User: The target is a response regulatory domain-containing protein from the Bacteroidota/Chlorobiota group.

Target sequence: MSKDTVLVVEDDQLLREVIEDLLQIYEIKVKTVGSSIEADAWLEAHIPDIIICDLFLPTESGIQWLNKVSDRLIKRNSSVILLSADHQRTDEMLKDGPISPLVKHQLKKPFKNDELVRLINLLQVNT

Starting nanobody, numbered sequentially: QVQLVESGGGPVEAGGSLRLSCAASGRLYKFADKAWFRQAPGKEREFLSVLRPPDRPASIADSVKGRFTMSRDPAKITVYLQMNGLKPEDTAVYYCAASDQLFSGRYEPQEHYSDWGQGTQVTVSS

Modelled complex:
């Protein structure tokens, strides 16, 4: 039962602050970043056990970025949670990409704050 | 899930002031939208004000802007509604409400809020 590190990639600063505070109360190790560029820098020294990634990032889709970094995530067997407003569009973007097997859940916005925590705890037990 | 208890209501003369308090419990209350509503007899619940995390200034409904203010004591998990210049039409049951949803752009509909107090009566006499 190792303490897993969660990486959150979300461009909304207010949501990043809320998610970070929420996860810290539950003693979940978390790093939040606002862009794929910041995420790439963090990944040079760390590999998360769980990535929570917004479908739309400032410069590229979250899925396109996740596919680009998928080799390290696959090696770690990281779990991916996608944040999105539209599940249908997400399904089209996931098809045939290397990140697709690692995507364990899709959270539709808006979502309950305790739902995110429960999902993380579920993945930590199973990984 | 949060438990909410309102207090501070009662009778007041027109032009007077009241300060309502909402005591909250639950470990997730810090992350909730926190709102005041009121309901006059025979009417739907009316949105009055909301404080959204993290510590943003309150949004106040136009109908009470300039007369009502909402505040929070973060150290004591209590929110307040200061009501000044009260009028007979402010007579209602006042409710504290909390939402556990993130990323919602809508905070005025009562359906946004998952937890409600029992209410406190405010009666403004002419």
């Amino acid at each position: 039962m190792s303490k897993d590190t969660v990486l959150v990639v979300e461009d909304d600063q207010l949501l990043r602050e809320v998610i970070e505070d929420l996860l810290q109360i539950y003693e979940i190790k978390v790093k939040t970043v606002g862009s794929s560029i910041e995420a790439d820098a963090w990944l040079e020294a760390h590999i998360p056990d769980i990535i929570i990634c917004d479908l739309f990032l400032p410069t590229e889709s979250g899925i396109q970025w996740l596919n680009k970094v998928s080799d390290r995530l696959i090696k770690r067997n990281s779990s991916v949670i996608l944040l999105s407003a539209d599940h249908q569009r997400t399904d089209e973007m996931l098809k045939d990409g290397p990140i697709s097997p690692l995507v364990k859940h899709q959270l539709k916005k808006p979502f309950k704050n305790d739902e995110l925590v429960r999902l993380i705890n579920l993945l930590q037990v199973n990984t | 899930q949060v438990q909410l208890v309102e207090s501070g209501g009662g009778p007041v003369e027109a032009g007077g002031s009241l300060r309502l308090s909402c005591a909250a419990s639950g470990r997730l209350y810090k992350f909730a939208d926190k709102a005041w509503f009121r309901q006059a007899p025979g009417k739907e619940r009316e949105f009055l004000s909301v404080l959204r995390p993290p510590d943003r200034p309150a949004s106040i409904a136009d109908s009470v802007k300039g007369r009502f203010t909402m505040s929070r004591d973060p150290a004591k998990i209590t929110v307040y509604l200061q009501m000044n210049g009260l009028k007979p039409e402010d007579t209602a049951v006042y409710y504290c409400a909390a939402s556990d949803q993130l990323f919602s752009g809508r905070y005025e509909p009562q359906e946004h809020y998952s937890d409600w107090g029992q209410g406190t009566q405010v009666t403004v006499s002419s």

Expert: All structures and binding outcomes here are computed, with no affinity measurements behind them.

User: I only have budget for variants that improve binding. Does L28I, in the binder's CDR1, qualify? The starting design has no reliable pose, so L28's contacts are unknown.

Expert: It doesn't; predicted binding goes down. The variant has no reliable pose either, so contacts offer no explanation.

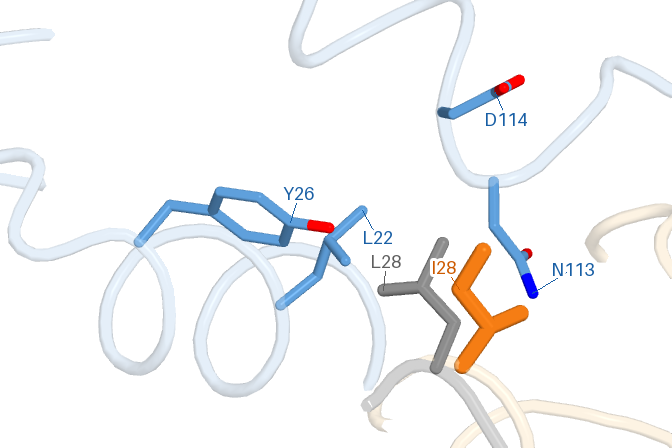
L28I near target L22, Y26 and N113, with the old side chain gray, the new one orange and target residues blue. Here and below, any dashes link polar atoms that lie close in one sampled model; some don't hold up in repeat predictions, and the text doesn't count them.

User: Would F31Y+Q101S+L102A, spanning CDR1 and CDR3, bind any differently from the starting design? These residues also lack defined contacts.

Expert: Yes, more weakly, by prediction. The pose stays uncertain, and no single substitution can be blamed.

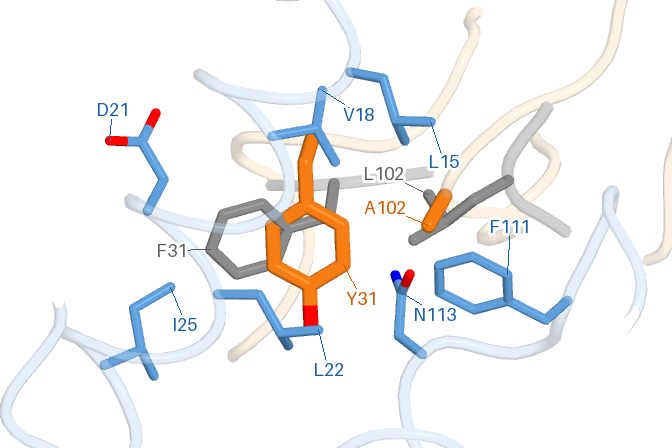
F31Y and L102A with target V18, L22, I25 and F111.

User: What is the expected affinity change for F31L alone?

Expert: An increase. A credible pose emerges, with L31 against target D21, L22 and I25. Leucine may fit this helical surface more easily than a bulky ring. This variant becomes the parent sequence.

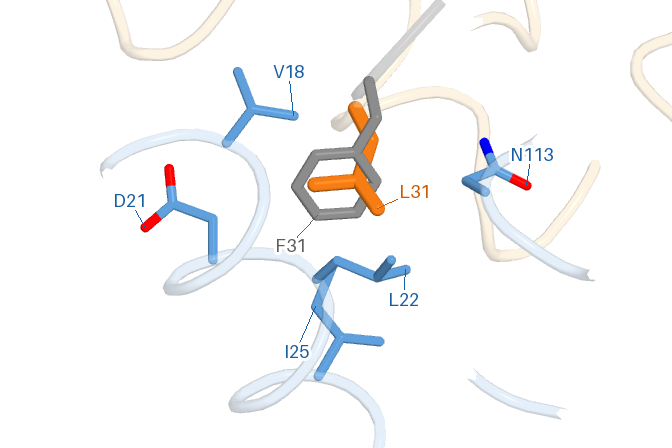
F31L with target D21, L22 and I25.

User: In CDR3, F103 rests against target E10, D12, L15 and K109. Would F103K be worth keeping?

Expert: No, predicted binding declines sharply, and the pose becomes uncertain. Despite the acidic residues nearby, the site probably favors a broad nonpolar ring over a charge, which might also be repelled by target K109.

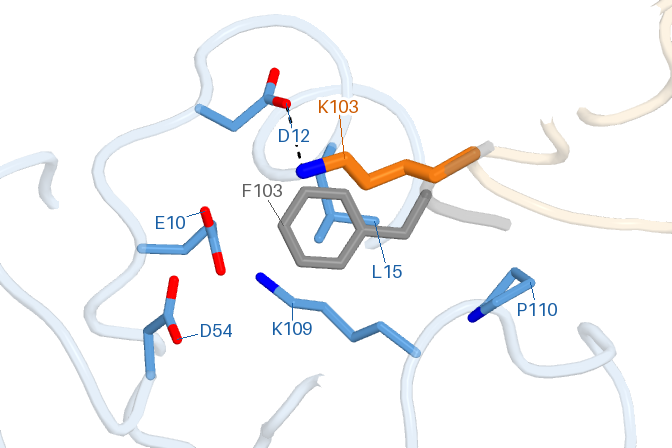
F103K with target E10, D12, L15 and K109.

User: Is R56G+L102F+S104L worth pursuing? R56 in CDR2 touches target L14, and S104 touches target P110. L102 contacts target V18, F111 and N113, with a backbone hydrogen bond to F111.

Expert: No, it is predicted to bind worse, with no dependable pose. Removing one side chain and enlarging two could disturb the fit in several ways that this variant cannot separate.

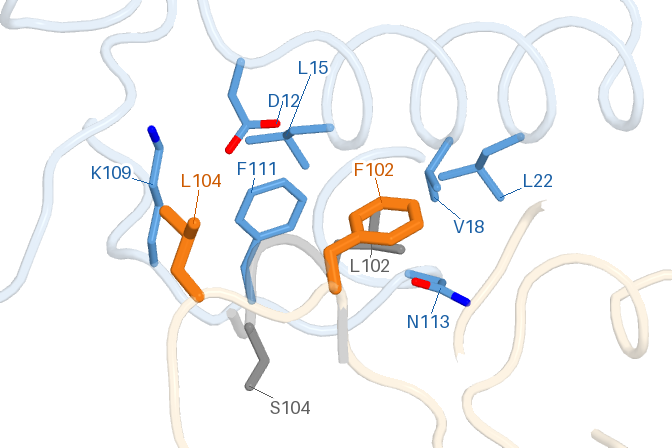
L102F and S104L with target V18, K109, F111 and N113.

User: L28 lies against target Y26. Does L28P bind less or more avidly than the parent sequence?

Expert: Much less avidly, in the prediction, and without a settled pose. Proline likely sacrifices leucine's reach toward the tyrosine and may also distort CDR1.

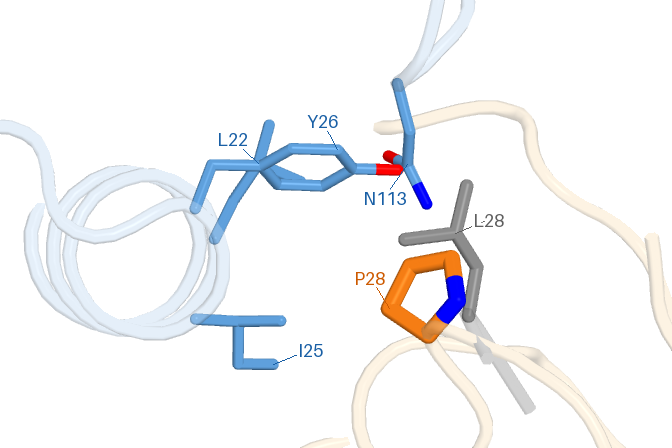
L28P with target L22, I25 and Y26.

User: P54 in CDR2 touches target E17. Does P54L qualify as an improvement?

Expert: It doesn't; computed binding goes down, and the binder is no longer reliably placed. Proline's compact, rigid ring may shape this loop against the target helix in a way leucine cannot.

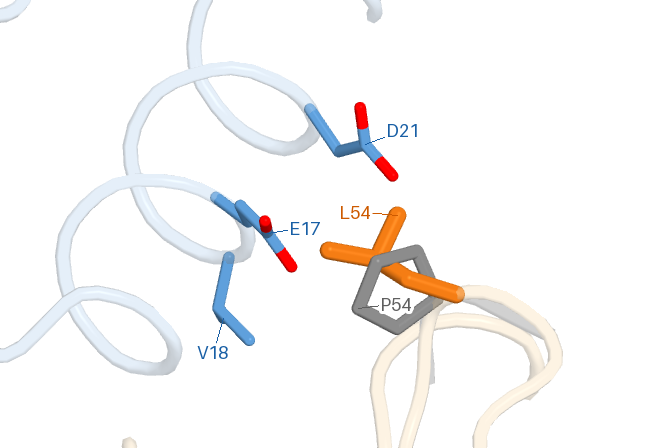
P54L with target E17, V18 and D21.

User: Would L102F on its own bind any differently? It replaces the leucine beside target V18, F111 and N113.

Expert: Yes, it is modelled to bind more weakly, with an uncertain pose. The ring is plausibly too bulky here. It could account for the decline with R56G+L102F+S104L, though that does not clear the other substitutions.

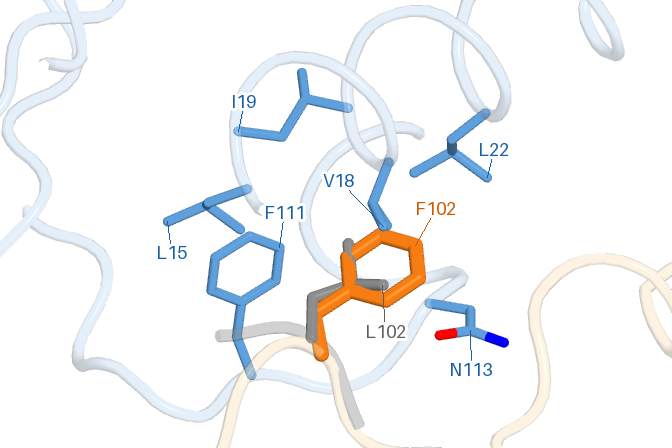
L102F with target V18, L22, F111 and N113.

User: What affinity change is expected for L28R, at the contact with target Y26?

Expert: A decrease, with no trustworthy pose. Since isoleucine and proline also fare worse, this position seems to favor leucine's particular shape as well as its nonpolar character.

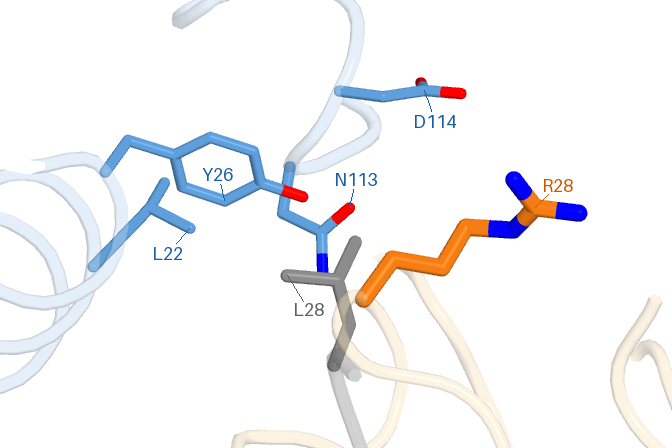
L28R with target L22, Y26 and D114.

User: Would L102T be worth adopting, in place of the leucine that meets target V18, F111 and N113?

Expert: No, predicted binding declines, and the pose is unresolved. Threonine is smaller and polar, so it probably covers target V18 and F111 poorly. Together with L102F, this suggests a narrow range of acceptable side chains.

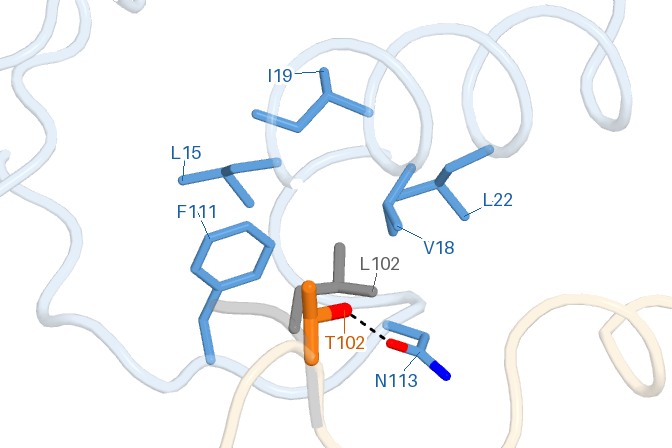
L102T with target L15, V18 and F111.

User: Is L31V+Q101W+L102I worth pursuing? L31 contacts target D21, L22 and I25, Q101 only grazes target P110, F111 and K112, and L102 sits by target V18, F111 and N113.

Expert: Yes, it is predicted to bind far better, and it becomes the parent sequence. V31 and I102 keep their predecessors' contacts, including the backbone hydrogen bond to target F111. W101 now lies firmly against target P110, F111 and K112. Its broad ring is a plausible source of the gain, but the three substitutions share the credit, since none is isolated.

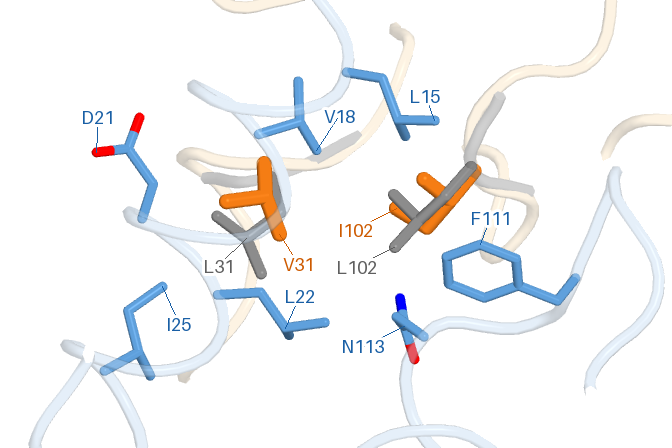
L31V and L102I with target V18, L22, I25 and F111.

User: D100 in CDR3 touches target K112 and forms a backbone hydrogen bond with target N113. Does D100S bind less or more avidly?

Expert: About equally avidly, by prediction, so the parent sequence stays. S100 keeps the hydrogen bond, which needs no particular side chain, but loses the K112 contact. Elsewhere, binder K30 gains contact and a salt bridge with target D21, and binder V31 reaches target V18. These gains may offset the loss, or the aspartate may simply contribute little.

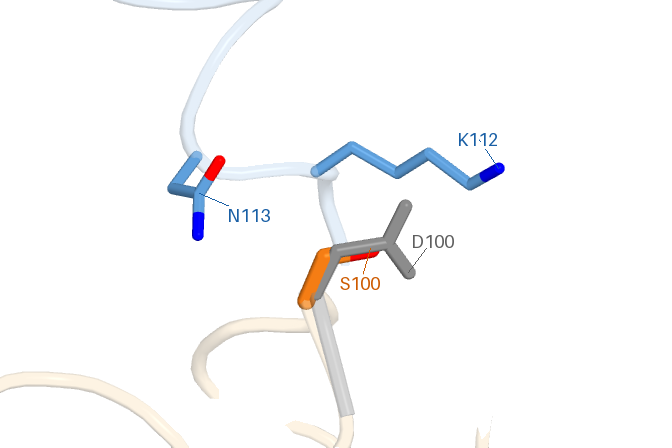
D100S with target K112 and N113.

User: I102 contacts target V18, F111 and N113 and hydrogen-bonds to the F111 backbone. Does I102W earn a place in my budget?

Expert: It doesn't; predicted binding drops steeply, and no clear pose remains. As with phenylalanine, a large ring probably crowds the site and may pull the paired backbones apart.

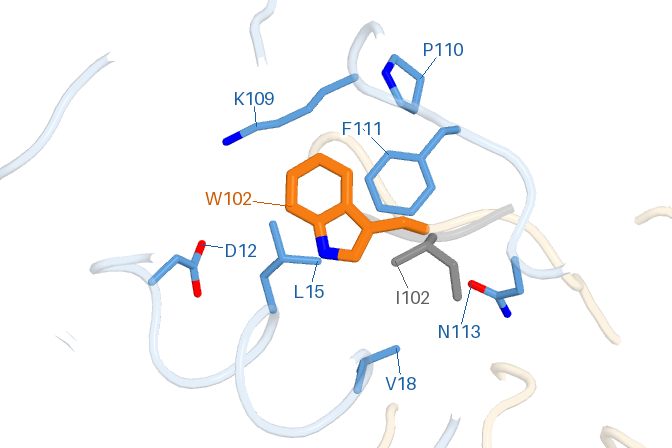
I102W with target L15, V18, F111 and N113.

User: Would R27I+R56K+W101S bind any differently? R27 in CDR1 touches target I25 and Y26, R56 touches target L14, and W101 covers target P110, F111 and K112.

Expert: Yes, far more weakly in the prediction, with the pose left in doubt. Losing the tryptophan's surface is a reasonable suspect, but either arginine substitution could contribute.

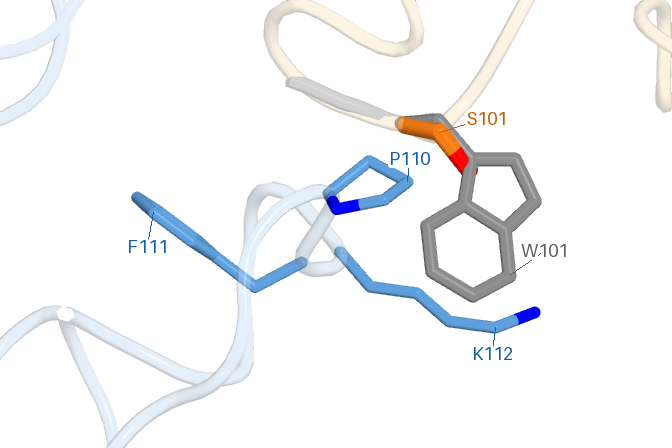
W101S with target P110, F111 and K112.

User: A32 in CDR1 has no consistent contact with the target. What is the expected affinity change for A32M?

Expert: An increase, and the substitution is kept. M32 only brushes target N113, which hardly explains the gain. Binder K30 also forms a salt bridge with target D21, and binder P53 meets target V18, so methionine may act indirectly by settling the loops.

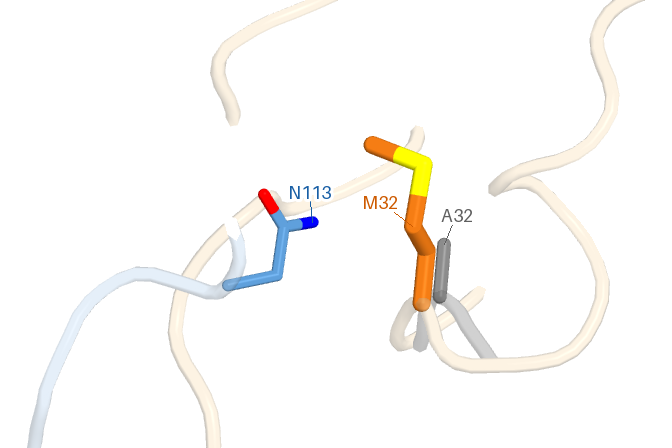
A32M with target N113.

User: Which design is best overall?

Expert: The one carrying F31V+A32M+Q101W+L102I relative to the start. It is predicted to bind far better than the starting design, with a confidently modelled interface.

Final sequence: QVQLVESGGGPVEAGGSLRLSCAASGRLYKVMDKAWFRQAPGKEREFLSVLRPPDRPASIADSVKGRFTMSRDPAKITVYLQMNGLKPEDTAVYYCAASDWIFSGRYEPQEHYSDWGQGTQVTVSS

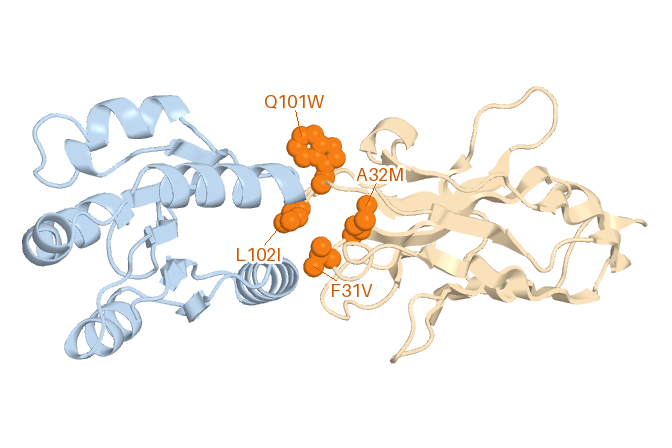
The whole final complex, with the target pale blue, the binder pale orange and side chains that differ from the start as orange spheres.

User: What does this target want from a binder?

Expert: The predictions favor close, largely nonpolar contact with the target's helical face from L14 to Y26 and with its P110 to N113 stretch.

In the binder's CDR3, they favor a medium-sized aliphatic residue, isoleucine or leucine, at 102, against target V18 and F111. Aromatic rings suit either side: W101 over target P110 to K112, and F103 against target D12 and L15. Backbone hydrogen bonds join binder 100 to target N113 and binder 102 to target F111, and position 100 accepts aspartate or serine.

In CDR1, they favor leucine at 28 against target I25 and Y26, valine or leucine at 31, and methionine at 32, with K30 pairing with target D21. In CDR2, P53 and P54 lie along the target helix. Binder R27, R56 and S104 also make contact, but their individual importance is unresolved.

The predictions argue against aromatics or threonine at 102, lysine at 103, leucine at 54, a return to phenylalanine at 31, and isoleucine, proline or arginine at 28.